# A minibinder against an Actinomycetes tail assembly chaperone

The starting design is a 66-residue minibinder modelled against a tail assembly chaperone from Actinomycetes, or possibly one domain of it. Every structure and binding outcome described here is a computational prediction, not a measurement.

Target sequence: MTTTRKTPSTPQPAAAVDSDAHWAAKRERLLARARPKLRLTICDDPDVKQAVSVAQYNEKQARLLADRAPDDAAAQATLRAAETELADAQAALDAASIVLSFQALDRKTYRALLAAHRPTDEQADEGYDFNVDTLGPIMIAASSLDGITEEDATTFLDTWSDSEAQALLNTAFRVQREERMDLGKG

Starting binder: SLEFAYNYLGGDEEVFEKAYEEFEEDQEEKGLPPAEELDEDELEYRFFQFTLKKYKGYSFAKVEPV

Predicted structure:
Amino acid sequence: MTTTRKTPSTPQPAAAVDSDAHWAAKRERLLARARPKLRLTICDDPDVKQAVSVAQYNEKQARLLADRAPDDAAAQATLRAAETELADAQAALDAASIVLSFQALDRKTYRALLAAHRPTDEQADEGYDFNVDTLGPIMIAASSLDGITEEDATTFLDTWSDSEAQALLNTAFRVQREERMDLGKG
Amino acid sequence: SLEFAYNYLGGDEEVFEKAYEEFEEDQEEKGLPPAEELDEDELEYRFFQFTLKKYKGYSFAKVEPV
């Protein structure tokens, strides 16, 4: 006769406990993920910008040739020189650039802003879901990681070239639709 | 691939499309083959060289994911 010693509460099966722990850990990873970010890089030095583009092209061409000829010392040396020139050009670009960073708002905050800034009839006819004139500076400031205020954003939109002002505005709205490729379905 | 010209123009689709139209017009004005008759490597090279020359000194704001 076997005597079974049981506690008053039956513990969860080991498989169910392991499943709950796995989900809890996965849930924490999902909640801890940062929302998407975009960078707007502004560089007014055209020579520095062109040098990076040329160096990138040259490095790709040198790499293609060096890959085809792994034993060709001259091809390998040309690749190494192209890599150095690209690194130097990139460093010069970084030194000459101003970077503005933006992060997507949480969905609830984003949708509340859209609801508070309804498009005019004219804007709706143009396809806008929101009033870009009133929401633009607000979205820039709300999503800025650099501390751009609404007053700053209004000043930039009013005083920058049309192309640059549009880039600023578009970046702030685009980051709201940017997705990271890994949304936990991998 | 046209990525070098695209990146040089700041990753701006509108500027890229305008530059490509200008390139096609330039090819026609010079009596050169239309872009569609160029092989992929020749198109890449010629269009990139065109953007370097035509857009020399052009400054753009560039948008990139982090």
């Amino acid at each position: 006769m076997t005597t079974t010693r049981k506690t008053p509460s039956t513990p969860q099966p080991a498989a169910a406990v392991d499943s709950d722990a796995h989900w809890a850990a996965k849930r924490e990873r999902l909640l801890a993920r940062a929302r998407p970010k975009l960078r707007l890089t502004i560089c007014d030095d055209p020579d520095v910008k062109q040098a990076v583009s040329v160096a990138q092209y040259n490095e790709k061409q040198a790499r293609l040739l060096a890959d085809r000829a792994p034993d060709d010392a001259a091809a390998q040396a040309t690749l190494r020189a192209a890599e150095t020139e690209l690194a130097d050009a990139q460093a010069a670009l970084d030194a000459a650039s101003i970077v503005l960073s933006f992060q997507a708002l949480d969905r609830k905050t984003y949708r509340a802003l859209l609801a508070a800034h309804r498009p005019t009839d004219e804007q709706a006819d143009e396809g806008y879901d929101f009033n870009v004139d009133t929401l633009g500076p607000i979205m820039i400031a709300a999503s800025s990681l650099d501390g751009i205020t609404e007053e700053d954003a209004t000043t930039f939109l009013d005083t920058w070239s049309d192309s640059e002002a549009q880039a600023l505005l578009n970046t702030a709205f685009r980051v709201q639709r940017e997705e990271r490729m890994d949304l936990g379905k991998g | 691939s046209l990525e070098f010209a695209y990146n040089y123009l700041g990753g701006d689709e509108e500027v890229f499309e305008k530059a490509y139209e200008e390139f096609e017009e330039d090819q026609e004005e010079k009596g050169l083959p239309p872009a569609e008759e160029l092989d992929e490597d020749e198109l890449e090279y010629r269009f990139f060289q065109f953007t370097l020359k035509k857009y020399k000194g052009y400054s753009f704001a560039k948008v990139e994911p982090v």

The binder holds the target in two places. Its helices 1 and 3 lay F4, Y8, Y45, F48 and L52 along a target helix bearing Q50, S53, V54, Q56, Y57 and K60. Its C-terminal stretch runs beside a target strand, with binder K62, E64 and V66 forming backbone hydrogen bonds to target T41, R39 and K37, respectively.

Each variant is built on and compared with the template, the best design so far. Mutation positions always refer to the binder.

## The loop after helix 1 and the face of helix 3

The first variant changes G to N at position 11 and E to D at position 40, and predicted binding is improved. Neither old residue has a steady target contact. In the loop, N11 now grazes target R174, while D40 in helix 3 remains out of contact. Binder Y58 also settles against target S163. These modest gains do not reveal which mutation helps, and both enter the template.

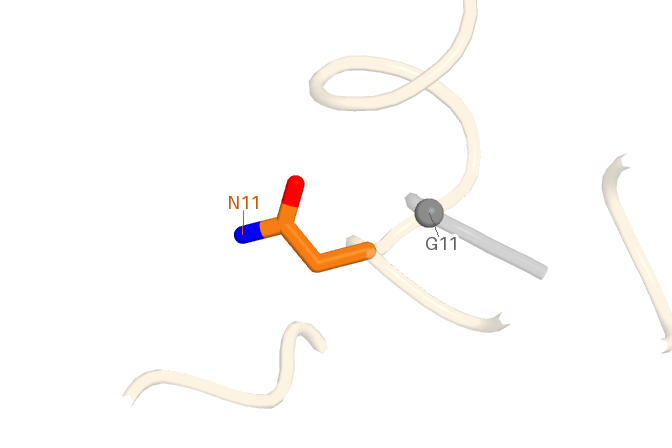
G to N at position 11, with no target residue near enough to draw; close-ups show old side chains in gray, new ones in orange and target residues in blue. Only one of the repeated predictions is pictured each time, with dashes for its possible hydrogen bonds; the text goes by what most predictions agree on, which may be fewer bonds.

With F to L at position 48, G to D at position 57 and Y to E at position 58, predicted affinity decreases. Binder F48 covers target S53 and Y57, but the smaller leucine reaches only Y57. E58 gives up the tyrosine's contact with target S163, D57 has no steady partner, and binder L52 loses target V54. Removing two aromatic rings plausibly thins the packing, and the template stays.

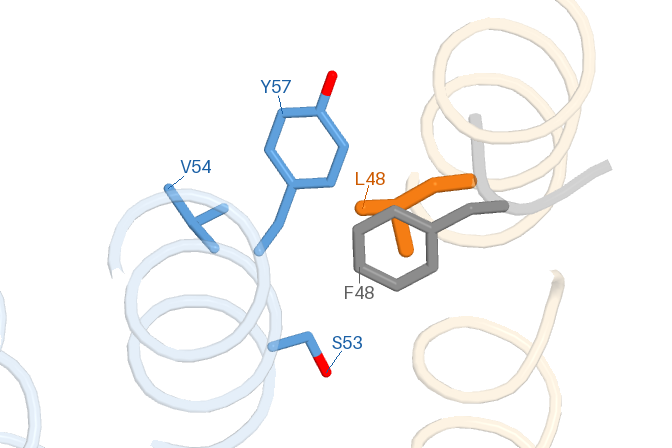
F to L at position 48, with target S53, V54 and Y57.

Changing D to N at position 12 and L to P at position 52 reduces predicted binding sharply, leaving no reliable pose. Binder D12 only brushes target N170 and R174, whereas L52 rests against target Q50 and V54 and hydrogen-bonds to Q50 through its backbone. Proline lacks an amide hydrogen and tends to break helices, making it the likelier culprit.

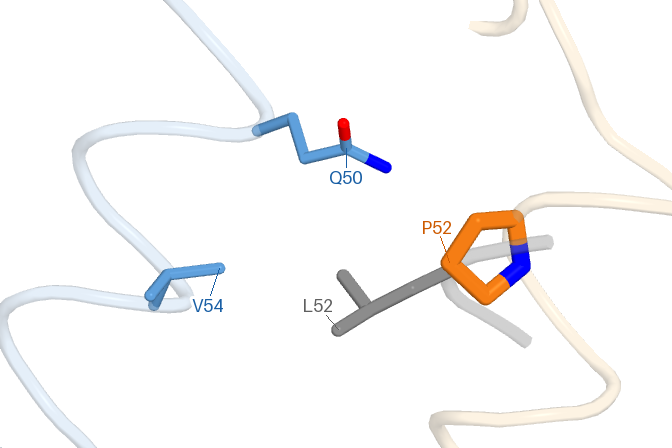
L to P at position 52, laid onto the template's pose, with target Q50 and V54.

## The loop leading into the strand

The next variant combines L to E at position 32, G to D at position 57 and S to P at position 59. Predicted binding is essentially unchanged. Position 32 makes no steady contact either way, and D57 skims target P46 as the glycine does. P59 gains packing against target E164 and binder Y58 a backbone hydrogen bond to target K49, but binder L52 loses target V54. The changes may offset each other, and none is kept.

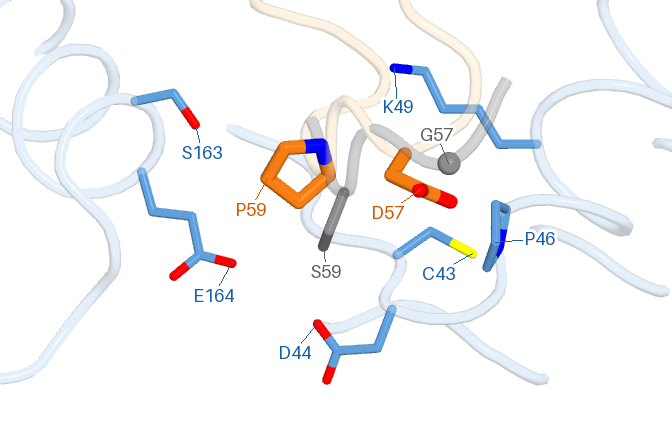
S to P at position 59 and G to D at position 57, with target C43, D44, P46, K49, S163 and E164.

Predicted affinity falls steeply with K to I at position 56, A to K at position 61 and K to Q at position 62, and the binder cannot be placed with confidence. In the template, K56 forms a salt bridge with target D47, A61 nestles against target L40, and K62 pairs with the backbone of target T41. Isoleucine cannot keep that salt bridge, and a long, charged lysine may fit poorly beside L40.

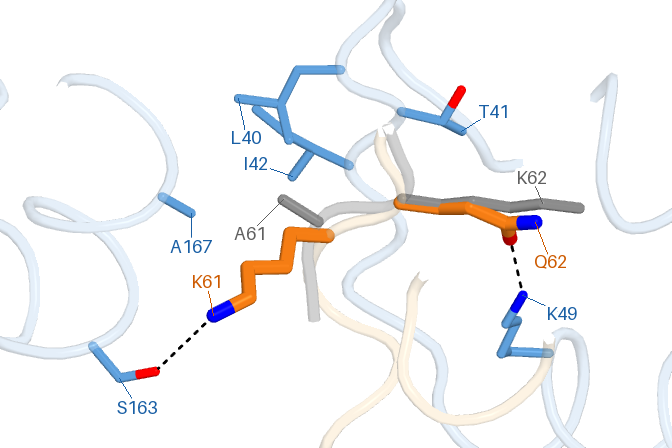
A to K at position 61 and K to Q at position 62, with target L40, T41, K49 and A167.

Pairing L to V at position 52 with K to Y at position 56 greatly reduces predicted binding, again without a dependable pose. Valine is shorter than leucine and less suited to a helix, so it may fall short of target Q50 and V54. Tyrosine removes the positive charge facing target D47. Either could account for the result.

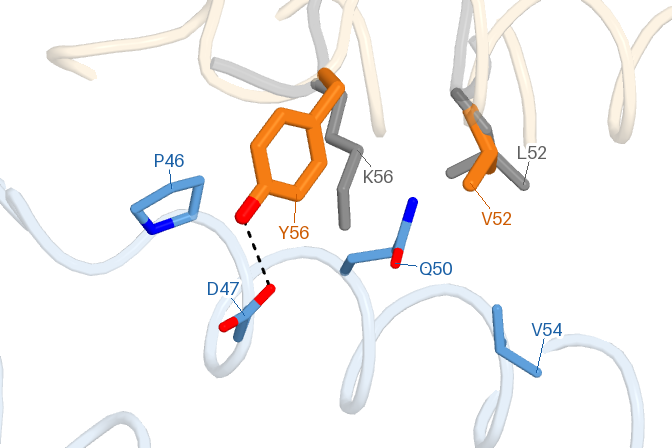
K to Y at position 56 and L to V at position 52, with target P46, D47, Q50 and V54.

## The binder's loops and the target's helices

For D to W at position 12, G to D at position 57 and S to P at position 59, predicted affinity rises. Where aspartate only brushes the target, W12 spreads its broad ring over target A167, N170 and T171. D57 and P59 make glancing contacts, binder F60 gains target K49, and binder Y58 loses target S163. Since the mutations at 57 and 59 also appear in the earlier neutral variant, tryptophan is the probable source of the gain. All three join the template.

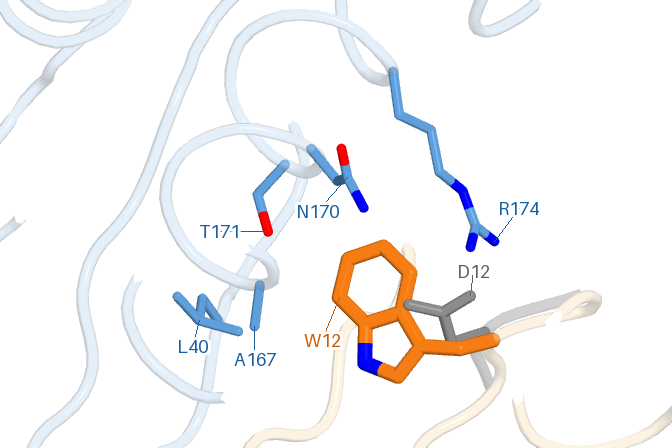
D to W at position 12, with target L40, A167, N170, T171 and R174.

Combining F to L at position 48 with P to S at position 59 causes a large decrease in predicted affinity. The pose shifts: L48 keeps target S53 but loses Y57, and binder F4 leaves target Q56, Y57 and K60. New hydrogen bonds, from binder S59 to target K49 and from binder Q49 to target Q50 and S53, do not compensate. Both variants carrying L48 fare worse, suggesting that the phenylalanine helps seat the helices.

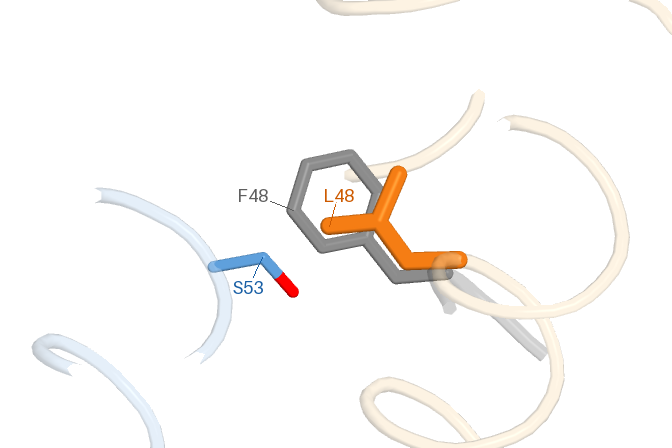
F to L at position 48, with the old binder laid onto the new pose and target S53 drawn.

## The strand and helix 1

Predicted binding is reduced by K to T at position 56, E to T at position 64 and V to E at position 66. The backbone pairing at 64 and 66 survives. However, T64 loses the salt bridge to target R39, and E66 takes it over while giving up the valine's contact with target L38. T56 also loses the lysine's light touch on target D47. Moving the acid along the strand may cost useful nonpolar packing.

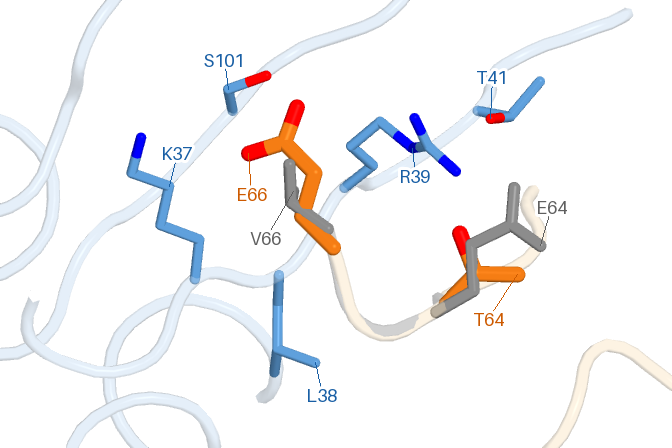
V to E at position 66 and E to T at position 64, with target K37, L38, R39 and T41.

When F to S at position 4 accompanies K to E at position 62, predicted affinity falls sharply and no trustworthy pose emerges. Serine is too small to replace the ring lying across target Q56, Y57 and K60. Glutamate could in principle keep the backbone bond to target T41, but it reverses the charge there. The two effects cannot be separated.

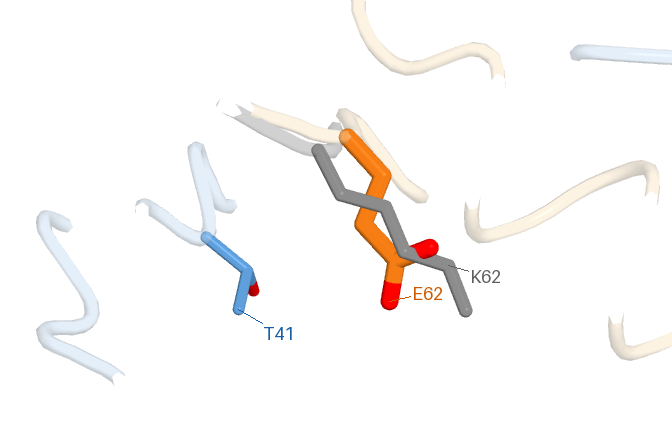
K to E at position 62, with target T41.

With P to S at position 59 and V to Y at position 66, predicted binding is about unchanged, so the template stands. Y66 keeps the valine's packing with target K37, L38 and R39 and adds a hydrogen bond to target S101, but loses the backbone bond to K37. S59 touches the target only lightly, and binder F60 loses target C43 and K49. Serine's tolerance here further implicates L48 in the earlier pose shift.

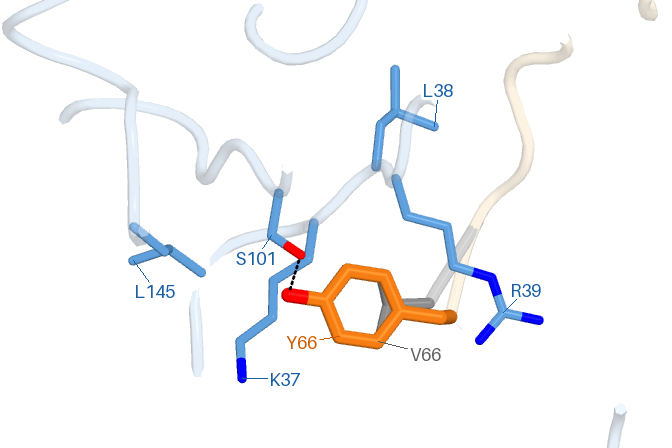
V to Y at position 66, with target K37, L38, R39 and S101.

Swapping E to K at position 3 and K to R at position 56 greatly decreases predicted affinity. Binder E3 lies near target K60, while K3 makes no steady contact, perhaps through charge repulsion. R56 keeps its charge but loses touch with target D47 and Q50. Binder Y8 and L52 also lose their hydrogen bonds to target Q50, so the disturbance extends beyond the mutated sites.

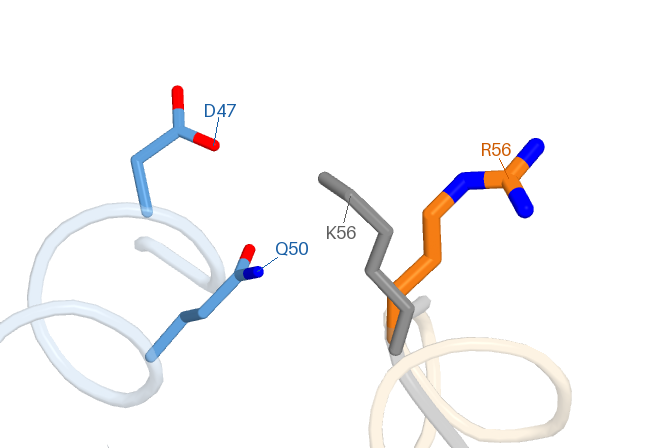
K to R at position 56, with target D47 and Q50.

The variant with F to L at position 4 and E to Q at position 64 has strongly reduced predicted binding and no convincing placement. Leucine offers target Q56, Y57 and K60 less flat surface than phenylalanine, and neutral glutamine cannot form the salt bridge to target R39. Both mutations look conservative, yet together they may loosen both halves of the interface.

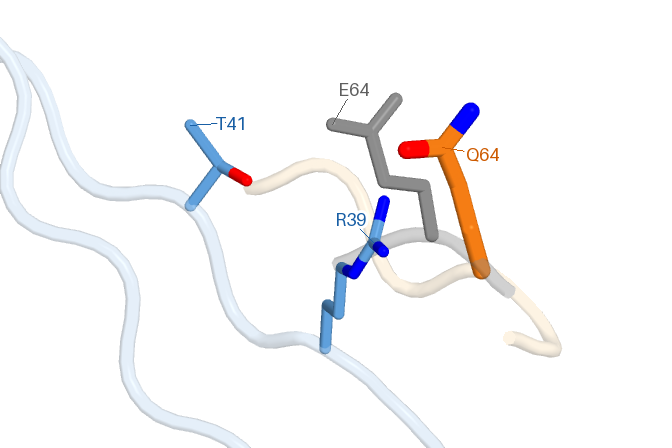
E to Q at position 64, with target R39 and T41.

Changing N to D at position 7 and T to V at position 51 increases predicted affinity. Position 7 just grazes target Q56 before and after, and position 51, in helix 3, has no steady target contact. Elsewhere, binder E64 packs more closely with target R39, binder F60 trades its earlier contacts for a backbone bond to target K49, and binder Y8 loses its hydrogen bond to target Q50. The contacts do not explain the gain. Both mutations are carried forward.

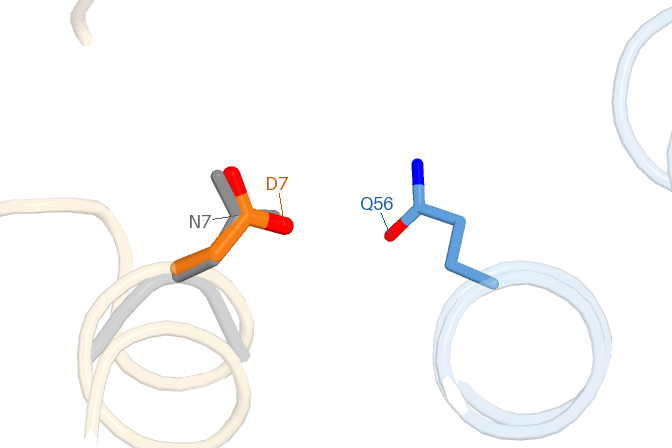
N to D at position 7, with target Q56.

## The start of the strand

Predicted affinity falls a long way with K to M at position 62 and V to E at position 63. M62 abandons the backbone of target T41 and occupies the valine's former site against target L38 and T171, also reaching R174. E63 instead bonds to target R39 through both backbone and charge. The strand appears to slip out of register, plausibly to keep a charge out of a nonpolar site.

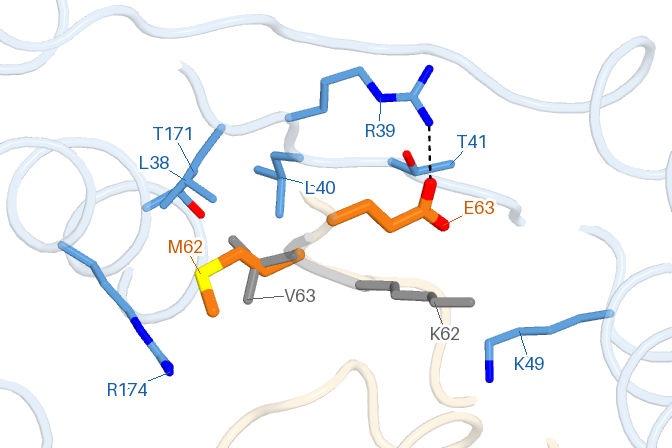
V to E at position 63 and K to M at position 62, with target L38, R39, T41, T171 and R174.

The combination of P to S at position 34, A to V at position 61 and K to F at position 62 reduces predicted binding greatly. Position 34 has no steady target contact, V61 still meets target L40, and F62 keeps the backbone bond to target T41 while adding packing there. Binder F60 exchanges its backbone bond to target K49 for one to C43. Crowding or altered loop shape is possible, but the contacts give no clear reason.

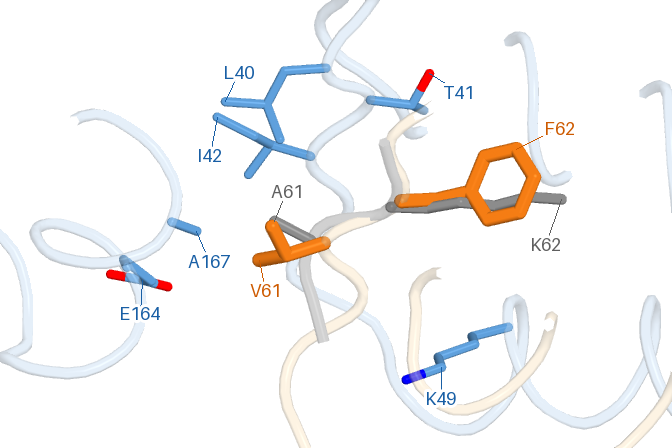
A to V at position 61 and K to F at position 62, with target L40, T41, K49 and A167.

With P to E at position 59, A to T at position 61 and K to N at position 62, predicted affinity decreases. E59 hydrogen-bonds to target S161 but sits near the like-charged target E164. T61 leaves target L40 for A167, while N62 keeps the T41 pairing and adds a hydrogen bond to target K49. Binder E3 loses its salt bridge to target K60. Repulsion and lost contacts may outweigh the new bonds.

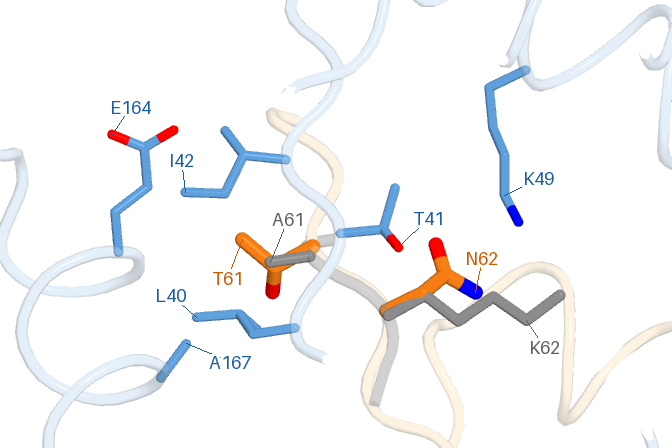
A to T at position 61 and K to N at position 62, with target L40, T41, K49 and A167.

## What the target wants from a binder

The best design is the template formed by the mutations at positions 7 and 51, carrying D7, N11, W12, D40, V51, D57 and P59. Its modelled interface is confident, and its predicted binding is greatly improved over the start.

Final binder: SLEFAYDYLGNWEEVFEKAYEEFEEDQEEKGLPPAEELDDDELEYRFFQFVLKKYKDYPFAKVEPV

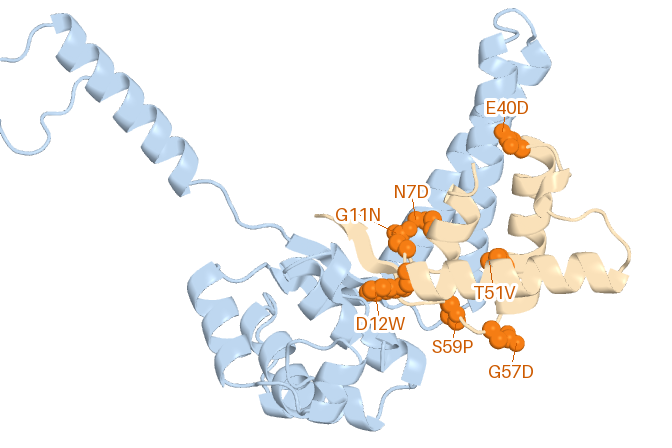
The final complex, with the target in pale blue, the binder in pale orange and side chains that differ from the start as orange spheres.

The predictions favor aromatic rings at binder positions 4 and 48, supported by Y8, Y45 and L52, along the target helix from Q50 to K60. They also favor tryptophan at position 12, over target A167, N170 and T171. The binder's strand should stay in register with target K37 to T41, with a small A61 against target L40, a nonpolar V63 against target L38, and valine or tyrosine at position 66. The favored salt bridges join binder E3, K56 and E64 to target K60, D47 and R39, respectively.

The predictions argue against shrinking the aromatic anchors, putting proline at position 52, charging position 63 or placing an acid beside target E164. Every variant that replaces binder K56, A61 or K62 also fares worse. Because mutations always arrive in groups, these preferences remain inferences about the individual positions.